# Design review: a minibinder for a Paenibacillus HicB antitoxin

The binder covers a largely hydrophobic surface formed by several target helices, bordered by charged side chains and an exposed strand edge. The target is a HicB family antitoxin from a type II toxin-antitoxin system of Paenibacillus. The binder lays its long helix across this surface, pairs its first strand with the exposed edge and rests its fourth strand against the target's last helix.

Target sequence: MDNKYMITIKKWSDDIDGTYFVAKVPELKGCMSDRDTIKEALVNVREAISGYLEVLIESGETIPRPRNDKEIVQLLGEYTKEEIAECYQAVDKLRSIIDQLNKM

Starting binder: SPEELEAIIEKARREKILDLMIVLVVDEVERHYDDIEEVIIEPVPNLPPGISQAVIEFKRPSGTLTVLITITLLNGVLRVDVEVTYTPSPDHQ

Predicted starting complex, target first:
Amino acid sequence: MDNKYMITIKKWSDDIDGTYFVAKVPELKGCMSDRDTIKEALVNVREAISGYLEVLIESGETIPRPRNDKEIVQLLGEYTKEEIAECYQAVDKLRSIIDQLNKM
Amino acid sequence: SPEELEAIIEKARREKILDLMIVLVVDEVERHYDDIEEVIIEPVPNLPPGISQAVIEFKRPSGTLTVLITITLLNGVLRVDVEVTYTPSPDHQ
């Protein structure tokens, strides 16, 4: 998809729900999602972007929120083994760098 | 032309791989820190053909961890890489 938007995800806390994360898309006013983790907020706000753009085109009712966020395992099913391997070697590099930074 | 179609397909595919990498990076960083206060995810524009990038900033009280994700897919050759920088915060509240 060529239309990539900036996403901001901010931590919030309250006495009832505890800590959660709110993802917003500054360029799409009102396009937002909240979830218990950053990755869930990210995945869900991307789904909300698709629904938001569809509503702007069709002027229909808001599509119901997904009851469950996608698991990483489900997302991996959309990619080849080569693509997954390349991604995870880069993730392994990231983990190594973070481990080094945390020992300083 | 077949060459132009292949380039369009490759562009769509590397953008989809970038979308996966953004999720994987967020998941990995989130596993290491429980004090992340803000994440800014921004695509990088105006890149050469075959390259897609995004920058992710993880803002913590101690500083900002910045991850640059690079996806290169050109003529069927795929490479995925990350670059990581940590910028400590000034000692202010």

All structures and affinity changes here are computed predictions, and none has been measured. Each round mutates the parent, the best design up to that point, and is compared with it.

## 1. p.Asp19Trp

With p.Asp19Trp, predicted affinity is about the same, and the parent stays. On the binder helix, aspartate forms salt bridges with target Lys4 and Arg46, whereas tryptophan lies against target Leu42, Val43, Arg46 and Leu75. The added burial may offset the lost charge pairing.

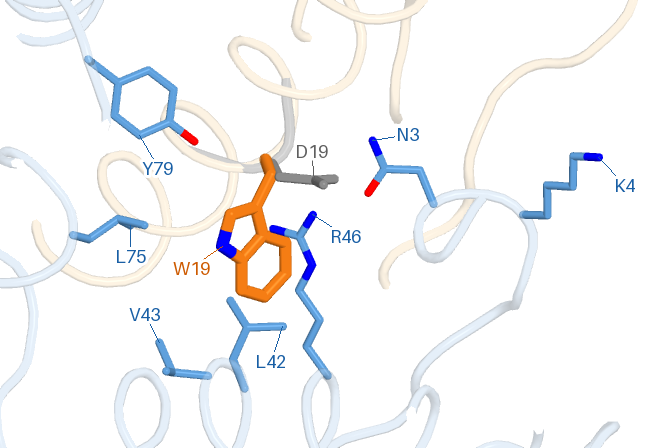
Position 19 before (gray) and after (orange) p.Asp19Trp, with target residues including Lys4, Leu42, Val43, Arg46 and Leu75 in blue. Only one of the repeated predictions is pictured each time, with dashes for its possible hydrogen bonds; a bond that most other predictions lack is treated as absent in the text.

## 2. p.Glu15Lys

The charge reversal p.Glu15Lys leaves predicted affinity essentially unchanged and is not kept. This helix position gives up a salt bridge to target Lys4, and the lysine only grazes target Asn3. The bridge appears to contribute little.

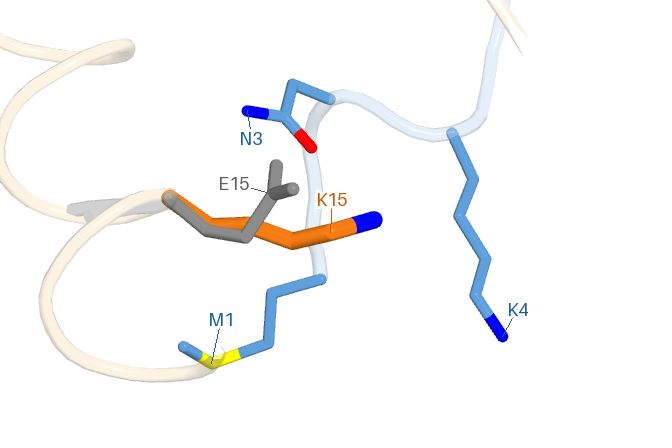
The p.Glu15Lys site beside target Met1, Asn3 and Lys4.

## 3. p.Asp81Thr

Predicted affinity holds level with p.Asp81Thr, so the parent remains. The fourth strand loses its salt bridge to target Lys93, along with the backbone hydrogen bond from binder Val82 to that lysine. Threonine hardly reaches target Ala90, suggesting that these polar links are dispensable.

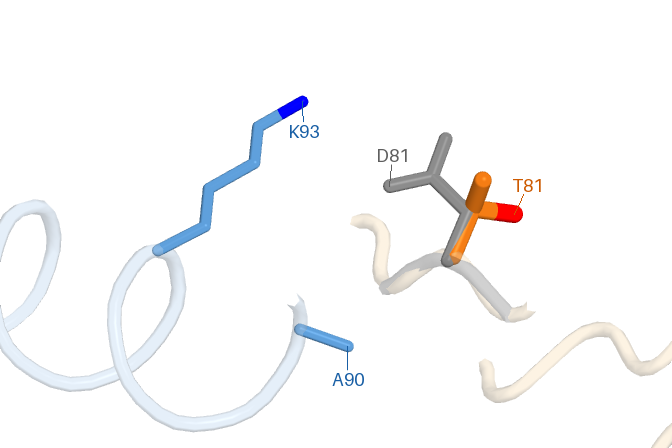
The p.Asp81Thr mutation with target Ala90 and Lys93.

## 4. p.Arg31Lys/p.Tyr33Phe

The pair p.Arg31Lys/p.Tyr33Phe gives higher predicted affinity and becomes the parent. Helix position 31 has no lasting target contact in either form. In the following loop, Phe33 still meets target Ile98 but loses tyrosine's packing and hydrogen bond with target Asn102. Binder Val23 gains contact with target Lys39, while some packing elsewhere disappears. The contacts do not clearly explain the gain, and neither mutation is tested alone.

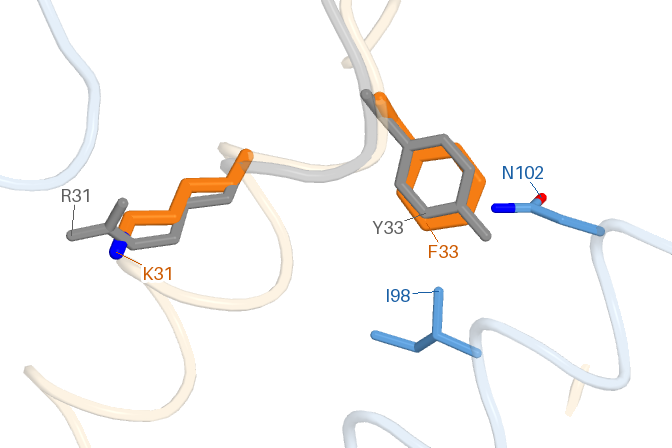
A view of p.Arg31Lys/p.Tyr33Phe with target Ile98 and Asn102.

## 5. p.Val39Leu

Predicted affinity is lower with p.Val39Leu, which is dropped. This first-strand residue keeps its backbone pairing with target Ile9 and its contact with target Ile38, and adds packing against that Ile9. However, binder Glu30 loses its packing against target Thr37. The longer side chain may crowd a snug junction.

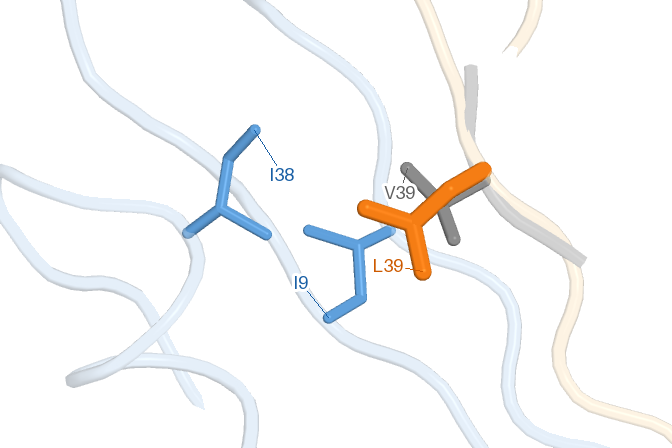
The p.Val39Leu site next to target Ile9 and Ile38.

## 6. p.Val67Ile

The mutation p.Val67Ile makes no appreciable difference to predicted affinity and is set aside. From the third strand, isoleucine settles against target Leu94, which valine only brushes. The extra methyl group seems tolerated but unnecessary.

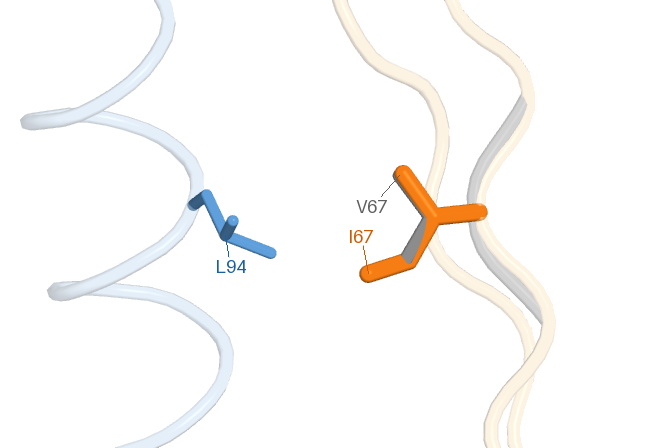
A close view of p.Val67Ile and target Leu94.

## 7. p.Met21Tyr/p.Tyr86Glu

With p.Met21Tyr/p.Tyr86Glu, predicted affinity is higher, and both mutations carry forward. On the helix, Tyr21 preserves methionine's contacts with target Cys87, Ala90 and Val91 and adds a hydrogen bond to the Ala90 backbone. On the fourth strand, binder Glu86 largely gives up tyrosine's contact with target Leu101. A ring that both packs and hydrogen bonds is a plausible source of the gain, although the mutations are not separated.

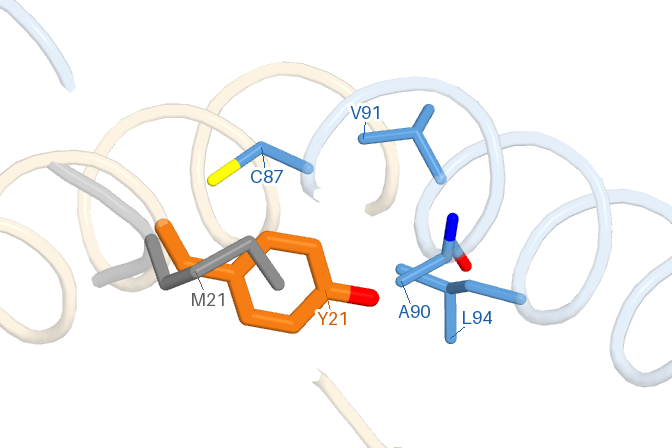
The p.Met21Tyr site among target Cys87, Ala90, Val91 and Leu94.

## 8. p.Lys16Arg/p.Tyr21Ala

Combining p.Lys16Arg/p.Tyr21Ala lowers predicted affinity, and the parent stands. Binder Arg16 stays against target Tyr79 and gains a salt bridge to target Glu83, but leaves target Leu76. Binder Ala21 retains only a faint touch on target Cys87. Removing the ring probably leaves a gap, though the arginine may share responsibility.

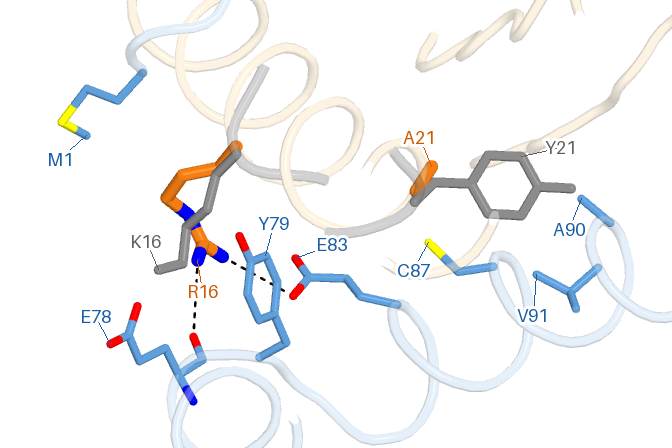
The p.Lys16Arg/p.Tyr21Ala pair with target residues including Tyr79, Glu83, Cys87, Ala90 and Val91.

## 9. p.Val80Met

For p.Val80Met, predicted affinity is lower, so valine stays. Methionine keeps this fourth-strand position's contacts with target Glu86 and Ala90 and also reaches target Cys87. Meanwhile, binder Arg13 loses its hydrogen bond to the target Glu78 backbone, and binder Ile17 leaves target Tyr79. The added bulk may nudge the binder helix.

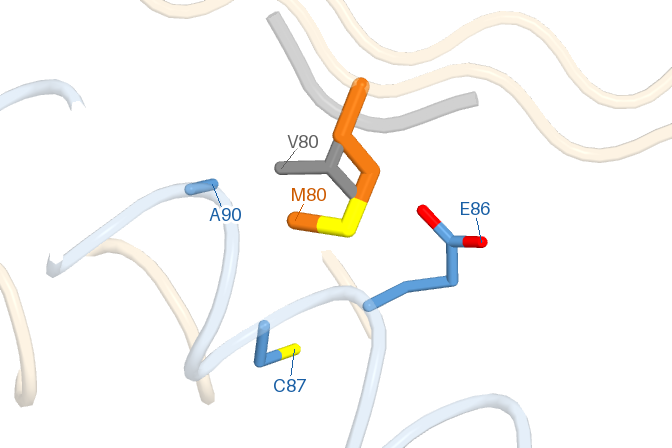
The p.Val80Met mutation beside target Glu86, Cys87 and Ala90.

## 10. p.Ile8Glu/p.His32Thr

The variant p.Ile8Glu/p.His32Thr has lower predicted affinity and is discarded. Early in the binder helix, glutamate loses isoleucine's hydrophobic contact with target Ile72. At the far end, threonine only skims target Ile98 and Asn102, where histidine rests on Ile98. Either loss of packing could account for the decline.

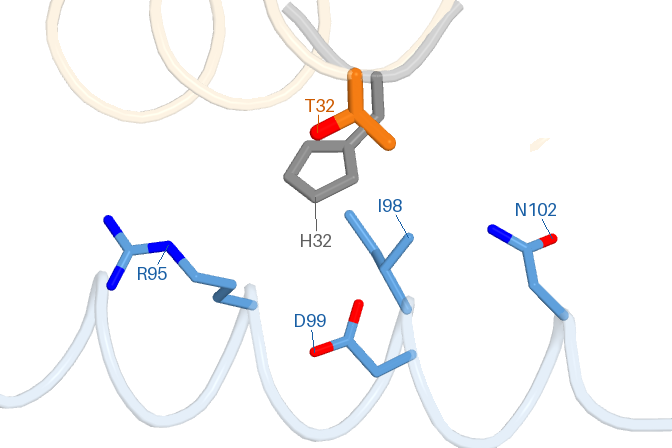
The p.His32Thr site with target Arg95, Ile98, Asp99 and Asn102.

## 11. p.Ile9Lys/p.Leu78Ile

Predicted affinity falls with p.Ile9Lys/p.Leu78Ile, and neither is kept. Lysine at binder helix position 9 abandons target Leu75, a poor partner for a charge. On the fourth strand, Ile78 keeps target Glu83 but loses target Glu86, perhaps because it branches closer to the backbone. Their separate effects are unknown.

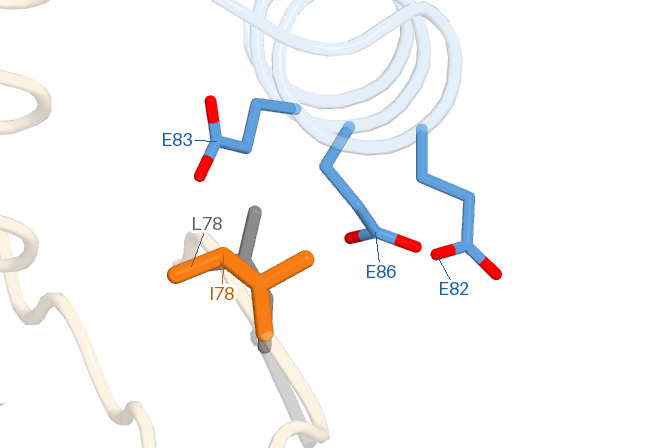
A view of p.Leu78Ile with target Glu82, Glu83 and Glu86.

## 12. p.Glu28Trp/p.Glu30Tyr

With p.Glu28Trp/p.Glu30Tyr, predicted affinity is far lower, and the parent is retained. Binder Glu28 lies along target Val91 and Leu94 and forms a salt bridge with target Arg95. Tryptophan touches Arg95 and target Ile98 but cannot pair charges.

Binder Glu30 hydrogen bonds to the backbone of target Ile38 and Lys39 at the start of a helix, a natural site for a carboxylate. Tyrosine merely grazes target Met6, and the whole binder shifts. The glutamates likely help hold the binder helix in register.

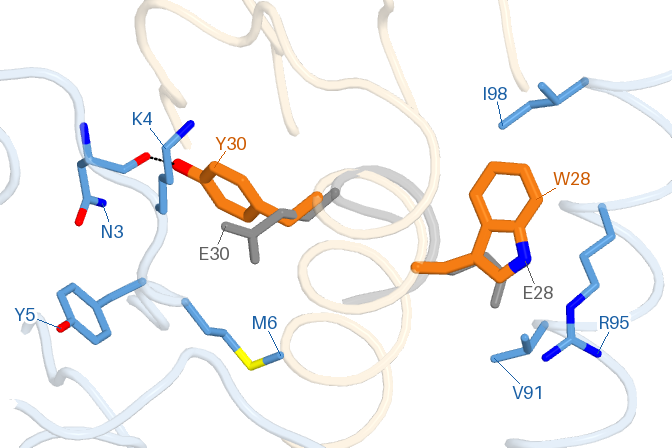
The p.Glu28Trp/p.Glu30Tyr pair, with the old binder overlaid on the new pose, near target residues including Met6, Val91, Arg95 and Ile98.

## 13. p.Pro43Arg/p.Val80Ser

Introducing p.Pro43Arg/p.Val80Ser gives lower predicted affinity, leaving the parent in place. On the first strand, Arg43 trades target Tyr5 for target Asn3. Binder Ser80 hydrogen bonds to target Glu86 but leaves target Ala90, while binder Tyr21 changes hydrogen-bond partners and loses target Val91. The new polar links may not repay the lost nonpolar fit, and either mutation could be responsible.

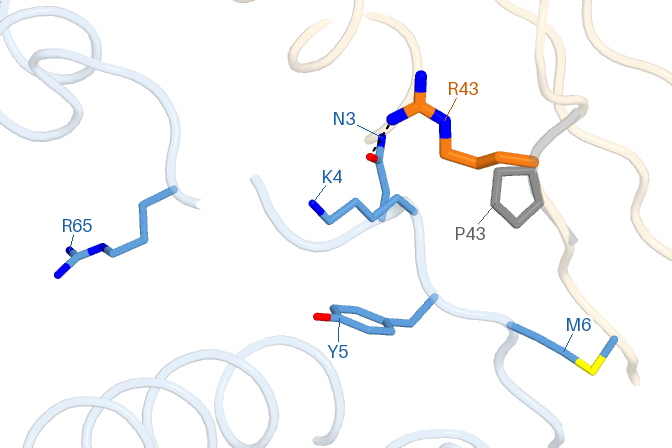
The p.Pro43Arg site near target Asn3, Lys4, Tyr5, Met6 and Arg65.

## 14. p.Glu28Leu

On its own, p.Glu28Leu makes predicted affinity far lower and is rejected. Leucine sits against target Leu94, Arg95 and Ile98, but loses target Val91 and the Arg95 salt bridge. As with tryptophan, hydrophobic contact apparently cannot replace the acid, and here position 28 alone suffices for a large loss.

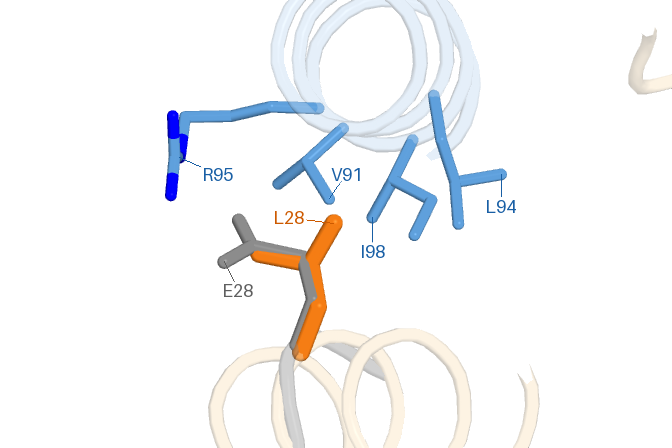
The p.Glu28Leu mutation among target Val91, Leu94, Arg95 and Ile98.

## 15. p.Val23His

Predicted affinity is lower for p.Val23His, which is not carried forward. Valine on the binder helix meets target Lys39 and Val43, whereas histidine meets target Leu42, Val43 and Arg46. Binder Asp19 loses its packing and backbone hydrogen bond with that arginine, suggesting that the larger, more polar ring intrudes on a neighbor.

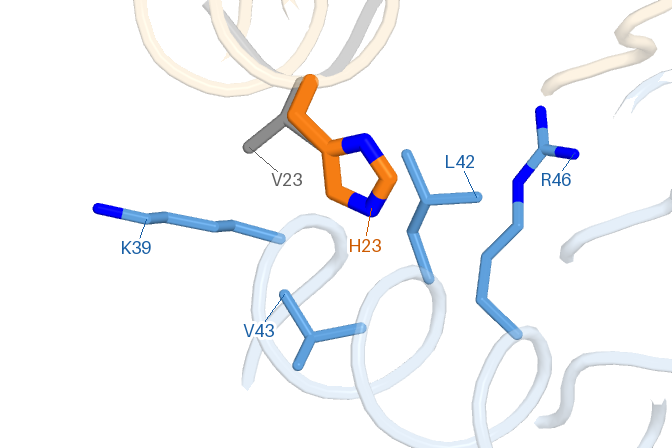
The p.Val23His site facing target Lys39, Leu42, Val43 and Arg46.

## 16. p.Ile9Leu/p.Ala12Asp

The pair p.Ile9Leu/p.Ala12Asp lowers predicted affinity, so the parent continues. These helix positions lose target Leu75 and Leu76 respectively, and binder Ile8 parts from target Ile72. A charge facing this hydrophobic patch may push the helix away, though leucine's different shape could also matter.

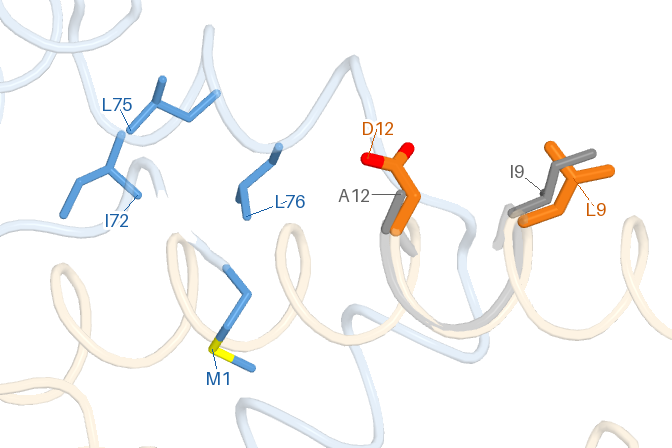
A view of p.Ile9Leu/p.Ala12Asp with target Met1, Ile72, Leu75 and Leu76.

## 17. p.Asp27Glu

With p.Asp27Glu, predicted affinity is higher, and the mutation is kept. Both acids at this helix position lie against target Lys39 and form a salt bridge with it, while binder Ile17 loses target Tyr79 in the variant. The extra methylene may ease the bridge's geometry, but the contacts alone do not explain the gain.

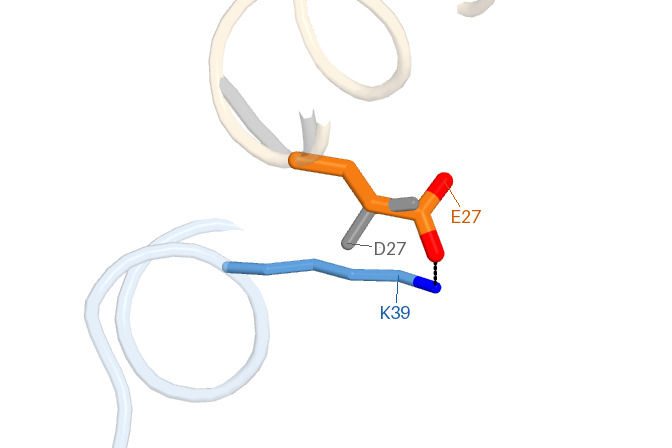
The p.Asp27Glu mutation opposite target Lys39.

## What this target wants from a binder

The best design carries p.Met21Tyr/p.Asp27Glu/p.Arg31Lys/p.Tyr33Phe/p.Tyr86Glu. Its predicted affinity is far higher than the starting binder's, and its interface is modelled with confidence.

Final binder: SPEELEAIIEKARREKILDLYIVLVVEEVEKHFDDIEEVIIEPVPNLPPGISQAVIEFKRPSGTLTVLITITLLNGVLRVDVEVTETPSPDHQ

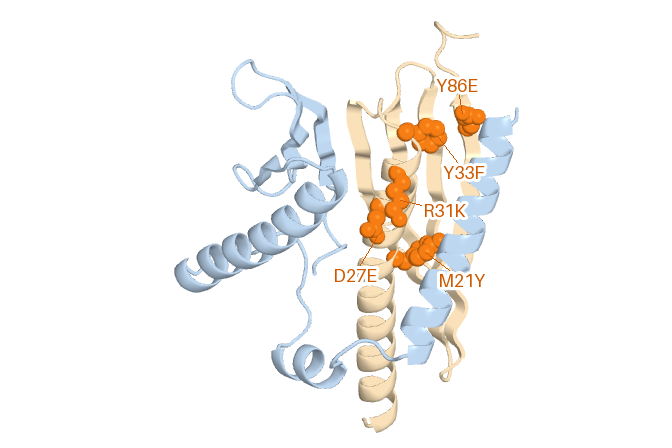
The final complex, with the target pale blue, the binder pale orange and side chains that differ from the start as orange spheres.

The predictions favor a long binder helix with acids beside its hydrophobic face. Glu28, paired with target Arg95, has the clearest support. Glutamate is preferred to aspartate at position 27, opposite target Lys39. Binder Glu30 appears to cap a target helix, although it is never mutated alone.

They also favor closely fitted packing: Tyr21 against target Cys87, Ala90 and Val91, compact valines at binder positions 23, 39 and 80, and nonpolar residues at 8, 9 and 12 near target Ile72, Leu75 and Leu76. The evidence for 8, 9, 12 and 21 comes from paired mutations. Binder Leu20, Leu24, Val25 and Val26 complete the modelled hydrophobic face, and the backbones of 37, 39 and 41 pair with the target strand.

Binder positions 15, 19, 67 and 81 tolerate the substitutions tried. The predictions argue against replacing the acid at 28 with a hydrophobic residue, enlarging the valines at 23, 39 or 80, or placing charges against the hydrophobic patch around target Leu75.